Q: The target is a PAS domain-containing protein from Nocardiaceae.

Target sequence: MRSDRATTLHDGSGALAFYNSACSNLLGYDSGELALLGSSAVLHPADTEALADATARAYAALDGSADARLRLVHKDGGAVEVDLELSRVQVGDRRYLLVESTPVAPAA

Starting antibody Fv, numbered sequentially along each chain: VH: EVQLQQSGAELVKPGASVKLSCKASGYTSTYDYMHWVKQRPGRGLEWIGRIQPKEDIIKYNEKFKSKATLTVDKPSSTAYMQLSSLTSEDSAVYYCARGLSDENDGLGYWGQGTTLTVSS VL: QAVVTQESALTTSPGETVTLTCRSSTGAVTGNVIVNWVQEKPDHLFTGLIGGTSYRLPGVPARFSGSLIGNKAALTITGAQTEDEAIYFCALSHKRRFVFGGGTKLTVL

This is the structural model for those sequences.
């Protein structure tokens, strides 16, 4: 399956369990840097409630999914507006939150 | 009760664009998605795409990504679909559809359809 | 692309129980796939029957029920009536993206 989208997987505590190279490319970090920073370090601080709301909606939804628009923070400090797709997923006997991020295209 | 009122029939020439509307009334959540569906005789139903009105988050069926543009006017609870570069293959009845609640956002409630005829 | 398959036509009689099915080419219809059932009557009159796989929408007669049976979604009409003659579509969704079945023409004689 193609994975051109920035993708993260979070355990039940919200801790980052996986991310792909598209995340590093989107945010300008080396691959090891994101693992050390954790997912909360790249969320724009004004969007903490937006992420919590989207997470709650994904857990409540019958299909386990939700959408949100919010901002991530690039390594250079700039905001990157993204559309998130959140999904509850089961891997073995563990439940995770899968998050796929797509940059919102800037105005031409 | 959710009700969806669509704009009236359109007769247009090839190459033109058209903008179809769907006004929602009754109780709706700002996270309820509005879906658009195409019906041609003998071809069944095709899902075109959806828009989440609160944040204008849009997803398209790849087949329609270059054909359709979805927008919403939140104050009037009206969704729009613009179809561009019209050909005879775009002649169809187009529906909007919506779910009743956040858990069941889907194709539960339908507009009456808008007939589009593309004729040279 | 997933292909959603329904019976092309079914015939029943008033008072009988009939079950329409809906299958996906990509695998079993599971709890992560949401099923909607819609009814089309002449002229292009679409009415939602079942949302969320098994939730009967308000105003839909109790004879309509939705379920998962094995690897398929099912719409069951218990005690079919002549006004149930219509085309029935299932729509399978994941992440609120939909794929329609081809529709089942139900004839009630």
């Amino acid at each position: 399956m193609r994975s051109d989208r920035a993708t993260t997987l979070h355990d039940g505590s919200g801790a980052l369990a996986f991310y792909n190279s598209a995340c590093s490319n989107l945010l300008g970090y080396d691959s090891g840097e994101l693992a050390l920073l954790g997912s909360s370090a790249v969320l724009h601080p004004a969007d903490t409630e937006a992420l919590a709301d989207a997470t709650a909606r994904a857990y409540a939804a019958l299909d386990g999914s939700a959408d949100a628009r919010l901002r991530l923070v690039h390594k250079d400090g700039g905001a990157v507006e993204v559309d998130l797709e959140l999904s509850r997923v089961q891997v073995g006997d563990r439940r995770y939150l899968l998050v796929e991020s797509t940059p919102v295209a800037p105005a031409a | 009760e959710v009700q969806l009122q669509q704009s009236g029939a359109e007769l247009v020439k090839p190459g033109a664009s058209v903008k179809l509307s769907c006004k929602a009334s009754g109780y709706t959540s700002t996270y309820d998605y509005m879906h658009w569906v195409k019906q041609r005789p003998g071809r069944g139903l095709e899902w075109i795409g959806r828009i989440q009105p609160k944040e204008d988050i849009i997803k398209y069926n790849e087949k329609f990504k270059s054909k359709a543009t979805l927008t919403v006017d939140k104050p009037s609870s009206t969704a729009y679909m613009q179809l561009s570069s019209l050909t005879s293959e775009d002649s169809a009845v187009y529906y909007c559809a919506r779910g009743l609640s956040d858990e069941n956002d889907g194709l539960g409630y339908w507009g009456q359809g808008t007939t589009l005829t593309v004729s040279s | 692309q997933a292909v959603v398959t329904q019976e092309s036509a079914l015939t029943t009689s008033p008072g009988e129980t009939v079950t329409l099915t809906c299958r996906s080419s990509t695998g079993a219809v599971t709890g992560n796939v949401i099923v909607n059932w819609v009814q089309e009557k002449p002229d292009h009159l679409f009415t939602g029957l079942i949302g969320g796989t098994s939730y009967r929408l308000p105003g839909v007669p109790a004879r309509f029920s939705g379920s998962l049976i094995g690897n398929k979604a099912a719409l069951t009409i218990t005690g079919a009536q002549t006004e149930d003659e219509a085309i029935y579509f299932c729509a399978l969704s994941h992440k609120r993206r939909f794929v329609f079945g081809g529709g089942t023409k139900l004839t009630v004689l």

A: All structures and binding effects here are model predictions, not experimental findings.

Q: Light-chain Arg96, in CDR-L3, forms a salt bridge with the target's Asp63 and hydrogen-bonds to Ser65. Which way is R96W predicted to shift affinity?

A: Downward; affinity likely drops. The variant cannot be placed reliably on the target. Tryptophan has no positive charge to offer Asp63, which probably matters. The starting design remains the running best.

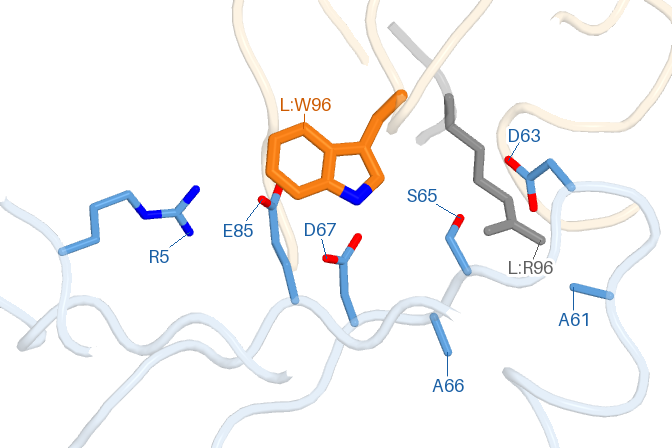
Light-chain R96W, laid onto the earlier pose near the target's Asp63 and Ser65, with the old side chain gray, the new one orange and target residues blue. These views use one predicted model apiece and draw its polar contacts as dashes; the description keeps to bonds found in a majority of the models.

Q: Heavy-chain Glu55, in CDR-H2, rests against the target's Arg69 and hydrogen-bonds to its backbone. Light-chain Ile34, in CDR-L1, contacts the target's Leu62 and Asp63. What is the predicted verdict on heavy-chain E55D with light-chain I34T?

A: Beneficial, and this becomes the running best. Asp55 keeps the old contacts and adds a hydrogen bond from its own backbone to Arg69. Thr34 contacts only Asp63, which heavy-chain Asp105 now also meets. The shorter side chains may let the loops settle closer, but neither substitution can be credited alone.

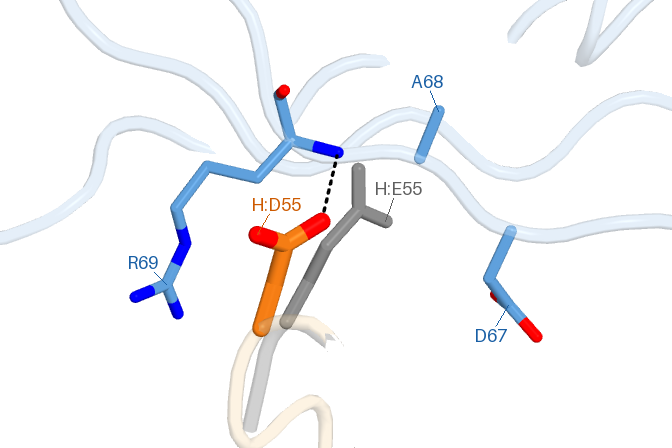
Heavy-chain E55D beside the target's Asp67, Ala68 and Arg69.

Q: Heavy-chain Asn104, in CDR-H3, only grazes the target's Leu62. Would the predictions tag the N104D variant as better, worse or a tie?

A: Better, so Asp104 joins the running best. It grazes Leu62 just as asparagine did. The substitution adds negative charge with little change in shape, and the contacts do not explain the gain.

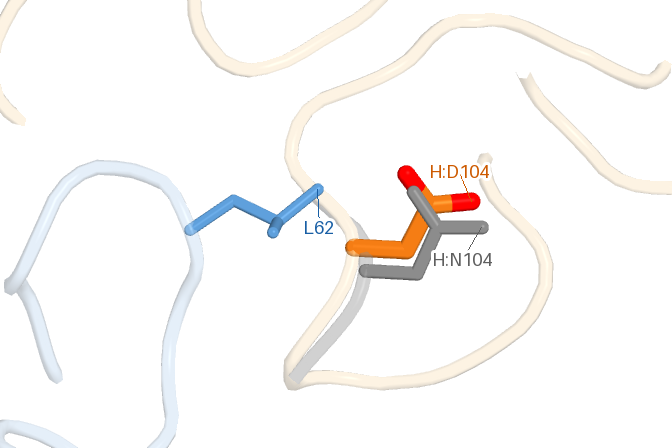
Heavy-chain N104D beside the target's Leu62.

Q: In the running best, light-chain Arg96 holds the target's Asp63 and Ser65 as before and also bonds to Asp63 through its own backbone. How would R96K change the modelled interaction?

A: It would weaken it greatly, leaving no dependable binding arrangement. Lysine keeps the charge, so charge alone seems insufficient. Arginine's flat guanidinium group can donate hydrogen bonds in several directions, which may be what lets it engage Asp63 and Ser65 together.

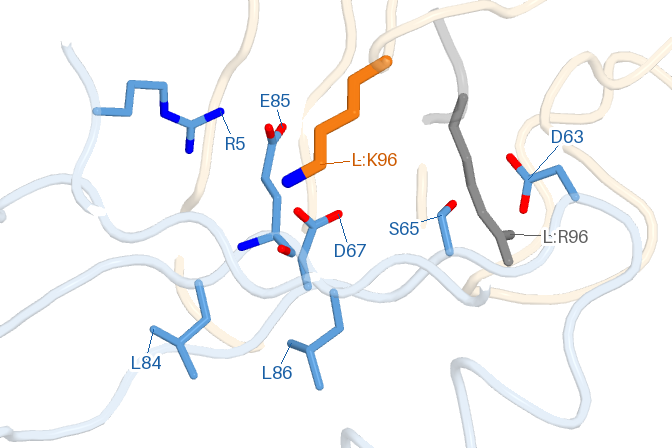
Light-chain R96K, laid onto the earlier pose near the target's Asp63, Ser65 and Asp67.

Q: What happens to predicted binding if light-chain Arg96, with those same bonds to Asp63 and Ser65, is changed by R96Y?

A: Binding gets much weaker, and the antibody's placement becomes uncertain. Tyrosine's hydroxyl can hydrogen-bond, but a neutral ring probably cannot reproduce arginine's charged network.

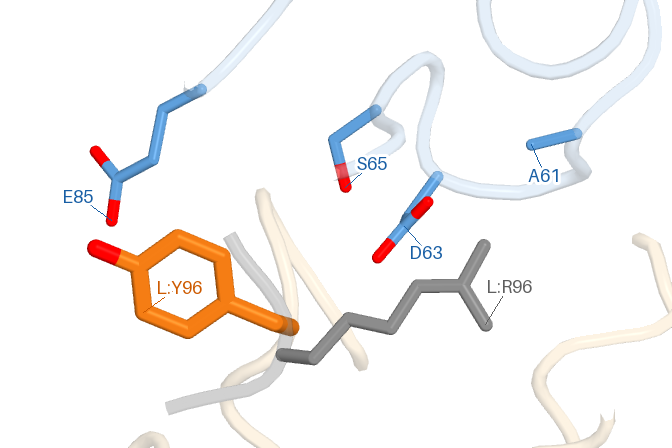
Light-chain R96Y near the target's Asp63, Ser65 and Glu85.

Q: Heavy-chain Ile57, in CDR-H2, lies against the target's strand residues Asp67, Ala68 and Asp83. Light-chain Gly51, in the framework, brushes the target's Leu62. What verdict would you give heavy-chain I57R with light-chain G51I?

A: Strongly unfavourable; predicted binding goes down, and no trustworthy complex emerges. Arginine might seem suited to the nearby aspartates, but it gives up isoleucine's compact shape, while replacing glycine adds bulk and restricts the backbone. Either substitution, or both, could be responsible.

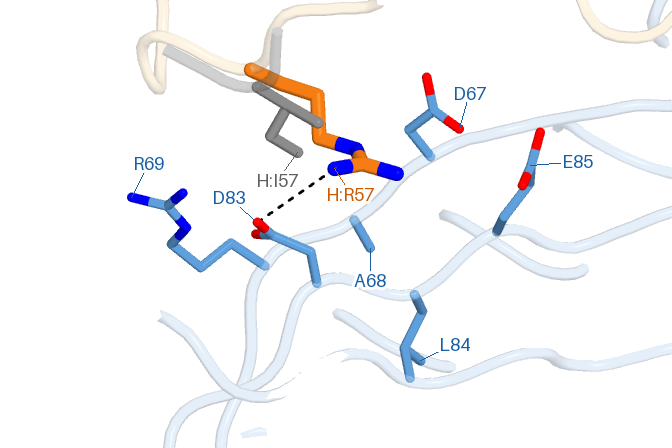
Heavy-chain I57R near the target's Asp67, Ala68, Arg69 and Asp83.

Q: Returning to light-chain Arg96, the partner of the target's Asp63 and Ser65, in which direction would you predict R96L moves affinity?

A: Sharply downward, with no reliable placement on the target. Leucine's side chain offers neither charge nor hydrogen bonds. Taken with tryptophan, lysine and tyrosine, this suggests that the site needs arginine's charge and geometry together.

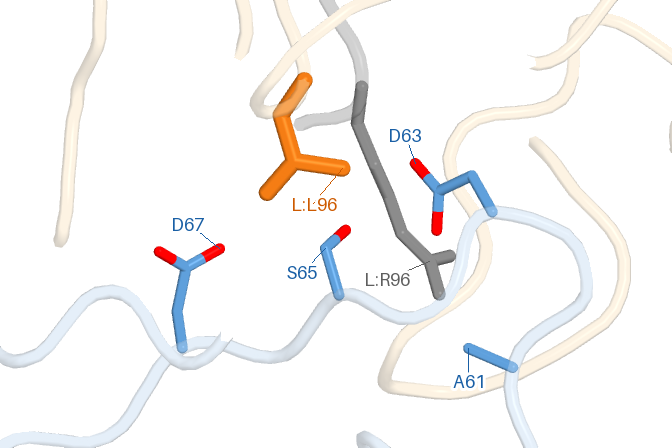
Light-chain R96L, laid onto the earlier pose near the target's Asp63, Ser65 and Asp67.

Q: Heavy-chain Asp56, in CDR-H2, skims the target's Arg69. Light-chain Lys95, in CDR-L3, salt-bridges to the target's Glu100, contacts Glu85 and sits near the like-charged Arg5. Your verdict on heavy-chain D56Y with light-chain K95V?

A: Neutral in the predictions, so neither is carried forward. Tyr56 still only skims Arg69. Val95 rests against Ser65 and Glu85, shedding both the salt bridge and the likely repulsion.

Elsewhere, light-chain Asn32 gains contact with the target's Val89 and a hydrogen bond to the Gln90 backbone, and light-chain Ser93 bonds to Asp63. Heavy-chain Asp55 loses the bond from its backbone to Arg69, and heavy-chain Asp105 leaves Asp63. These gains and losses may cancel.

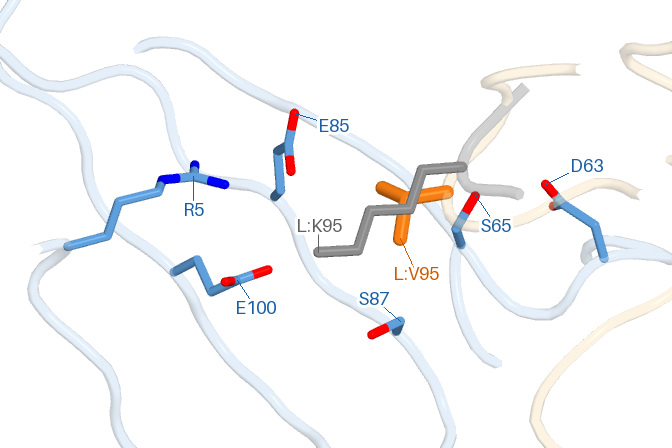
Light-chain K95V near the target's Arg5, Ser65, Glu85 and Glu100.

Q: Heavy-chain Tyr31, in CDR-H1, hydrogen-bonds to Asp53 and leans on Arg57, both helical residues of the target. Is Y31D predicted to be better, worse or tied?

A: Worse. Asp31 makes only faint contact with Arg57, despite their opposite charges. Heavy-chain Arg50 also loses a salt bridge to the target's Glu85, light-chain Arg96 loses its salt bridge to Asp63, and heavy-chain Asp105 slips off Asp63. Tyrosine's reach and broad ring may help steady the whole interface.

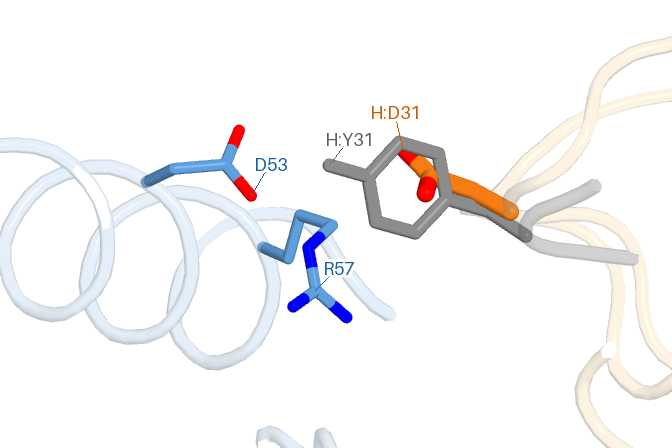
Heavy-chain Y31D beside the target's Asp53 and Arg57.

Q: Heavy-chain Asp105, in CDR-H3, sits against the target's loop residue Asp63. How would D105F be expected to change the interaction?

A: It would weaken it severely in the model, which finds no convincing way to seat the antibody. Removing an acid beside another acid sounds helpful, but a large nonpolar ring may crowd this loop or disturb CDR-H3.

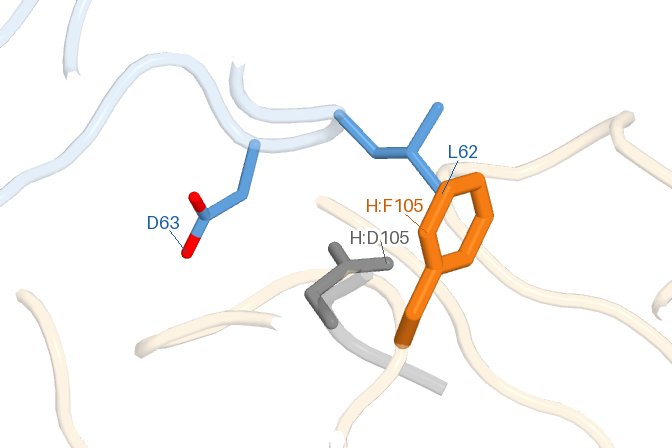
Heavy-chain D105F, laid onto the earlier pose beside the target's Leu62 and Asp63.

Q: What happens to predicted binding with heavy-chain I57V, where isoleucine covers the target's Asp67, Ala68 and Asp83?

A: It gets much weaker, and the binding mode is no longer well defined. Valine is only one carbon smaller, so a close fit against these strands seems important. That could also account for the I57R result, although that variant carries another substitution.

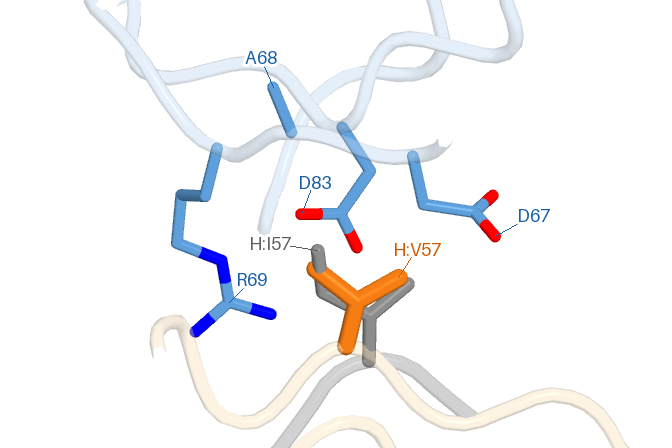
Heavy-chain I57V near the target's Asp67, Ala68, Arg69 and Asp83.

Q: Heavy-chain Arg50, in CDR-H2, forms salt bridges with the target's Asp67 and Glu85. What verdict do the predictions give R50F?

A: Very unfavourable; binding goes down, with no dependable picture of the complex. Phenylalanine cannot pair with either carboxylate, and probably leaves this acidic patch short of a positive partner.

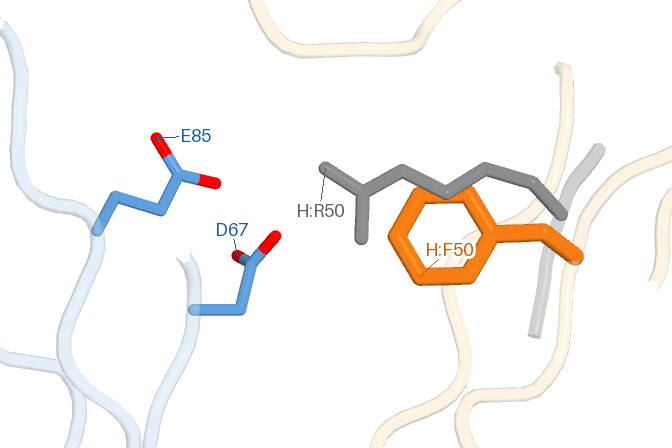
Heavy-chain R50F beside the target's Asp67 and Glu85.

Q: Back at heavy-chain Asp105, which touches the target's Asp63, predict how D105W shifts affinity.

A: Steeply downward; affinity likely drops, and the placement is again unreliable. Like phenylalanine, tryptophan may be too bulky here. With only large aromatics tried, the effect of size cannot be separated from the loss of charge.

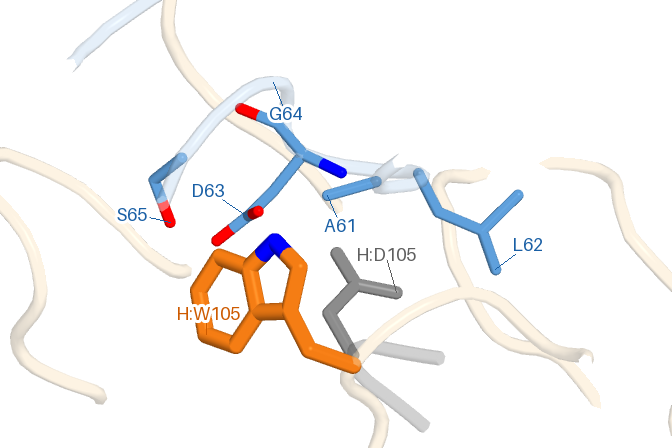
Heavy-chain D105W, laid onto the earlier pose near the target's Leu62, Asp63 and Gly64.

Q: Light-chain Asn32, in CDR-L1, lightly touches the target's Asp63, Ser87, Arg88 and Val89. Verdict on N32D?

A: Highly detrimental, by prediction. Asp32 keeps no lasting contact with the target, and heavy-chain Tyr31 loses its hydrogen bond to Asp53. The new negative charge may be repelled by Asp63, though such light contacts hardly explain so large a drop.

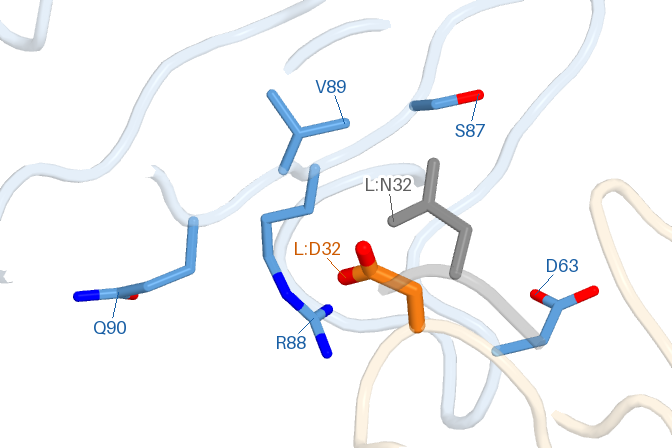
Light-chain N32D near the target's Asp63, Ser87, Arg88 and Val89.

Q: Heavy-chain Gln52, in CDR-H2, makes marginal contact with the target's Arg57 and Asp67. Which predicted tag fits Q52F: better, worse or tie?

A: Better, and Phe52 enters the running best. Its ring settles against Asp67, plausibly filling space that glutamine leaves loose. Heavy-chain Tyr31 loses its hydrogen bond to Asp53 here too, so that bond appears dispensable.

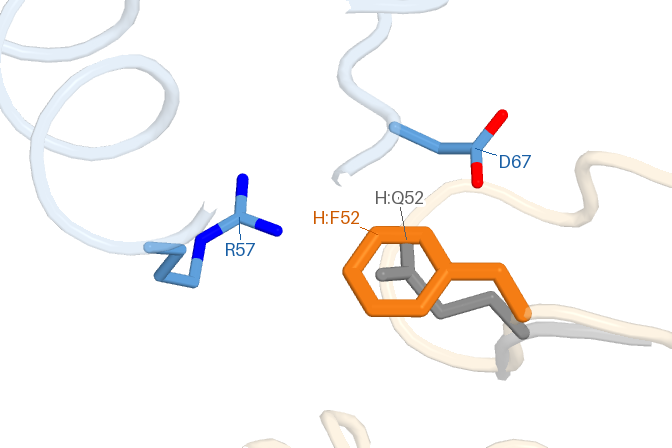
Heavy-chain Q52F beside the target's Arg57 and Asp67.

Q: Heavy-chain Arg50 still bridges the target's Asp67 and Glu85. How would R50Y change the predicted interaction?

A: It would weaken it greatly. Tyr50 hydrogen-bonds to Asp67, but the salt bridges at this position are gone.

The heavy-chain contacts also rearrange. Lys59 leaves the target's Arg5 and pairs with Glu85, Phe52 meets Arg57 as Tyr31 loses it, and Asp55 gains contact with Ala68 but loses the bond from its backbone to Arg69. As with R50F, the likely problem is a neutral ring where the acidic patch favors a positive charge.

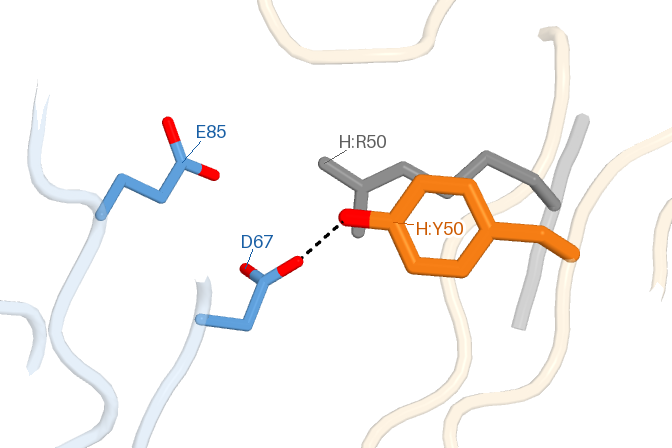
Heavy-chain R50Y beside the target's Asp67 and Glu85.

Q: Which design is best overall?

A: The one carrying heavy-chain Q52F, E55D and N104D with light-chain I34T. It is predicted to bind far better than the starting design, and its interface is modelled with confidence.

Final sequence: VH: EVQLQQSGAELVKPGASVKLSCKASGYTSTYDYMHWVKQRPGRGLEWIGRIFPKDDIIKYNEKFKSKATLTVDKPSSTAYMQLSSLTSEDSAVYYCARGLSDEDDGLGYWGQGTTLTVSS VL: QAVVTQESALTTSPGETVTLTCRSSTGAVTGNVTVNWVQEKPDHLFTGLIGGTSYRLPGVPARFSGSLIGNKAALTITGAQTEDEAIYFCALSHKRRFVFGGGTKLTVL

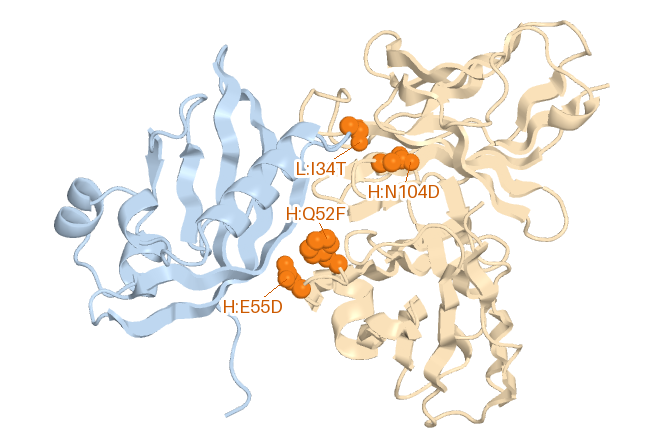
The whole final complex, with the target pale blue, the binder pale orange and the side chains that differ from the start as orange spheres.

Q: What does this target want from a binder?

A: The predictions favor arginines facing its acidic residues: light-chain Arg96 at Asp63 and Ser65, and heavy-chain Arg50 at Asp67 and Glu85. Light-chain Arg97 also pairs with Glu85, while light-chain Lys95, which pairs with Glu100, appears more negotiable.

Around these, they favor close-fitting heavy-chain side chains: Ile57 across the strands, Phe52 and the hydrogen-bonding Tyr33 at the target's Asp67, Tyr31 against its Arg57, and Asp55 at its Arg69. Near the target's Leu62 and Asp63, the best design uses small polar residues, namely light-chain Thr34 and heavy-chain Asp104 and Asp105, while heavy-chain Glu103 bonds backbone to backbone with Leu62.

The predictions argue against replacing light-chain Arg96, even with lysine, putting aromatics at heavy-chain 50 or 105, trimming heavy-chain Ile57, or placing aspartate at heavy-chain 31 or light-chain 32.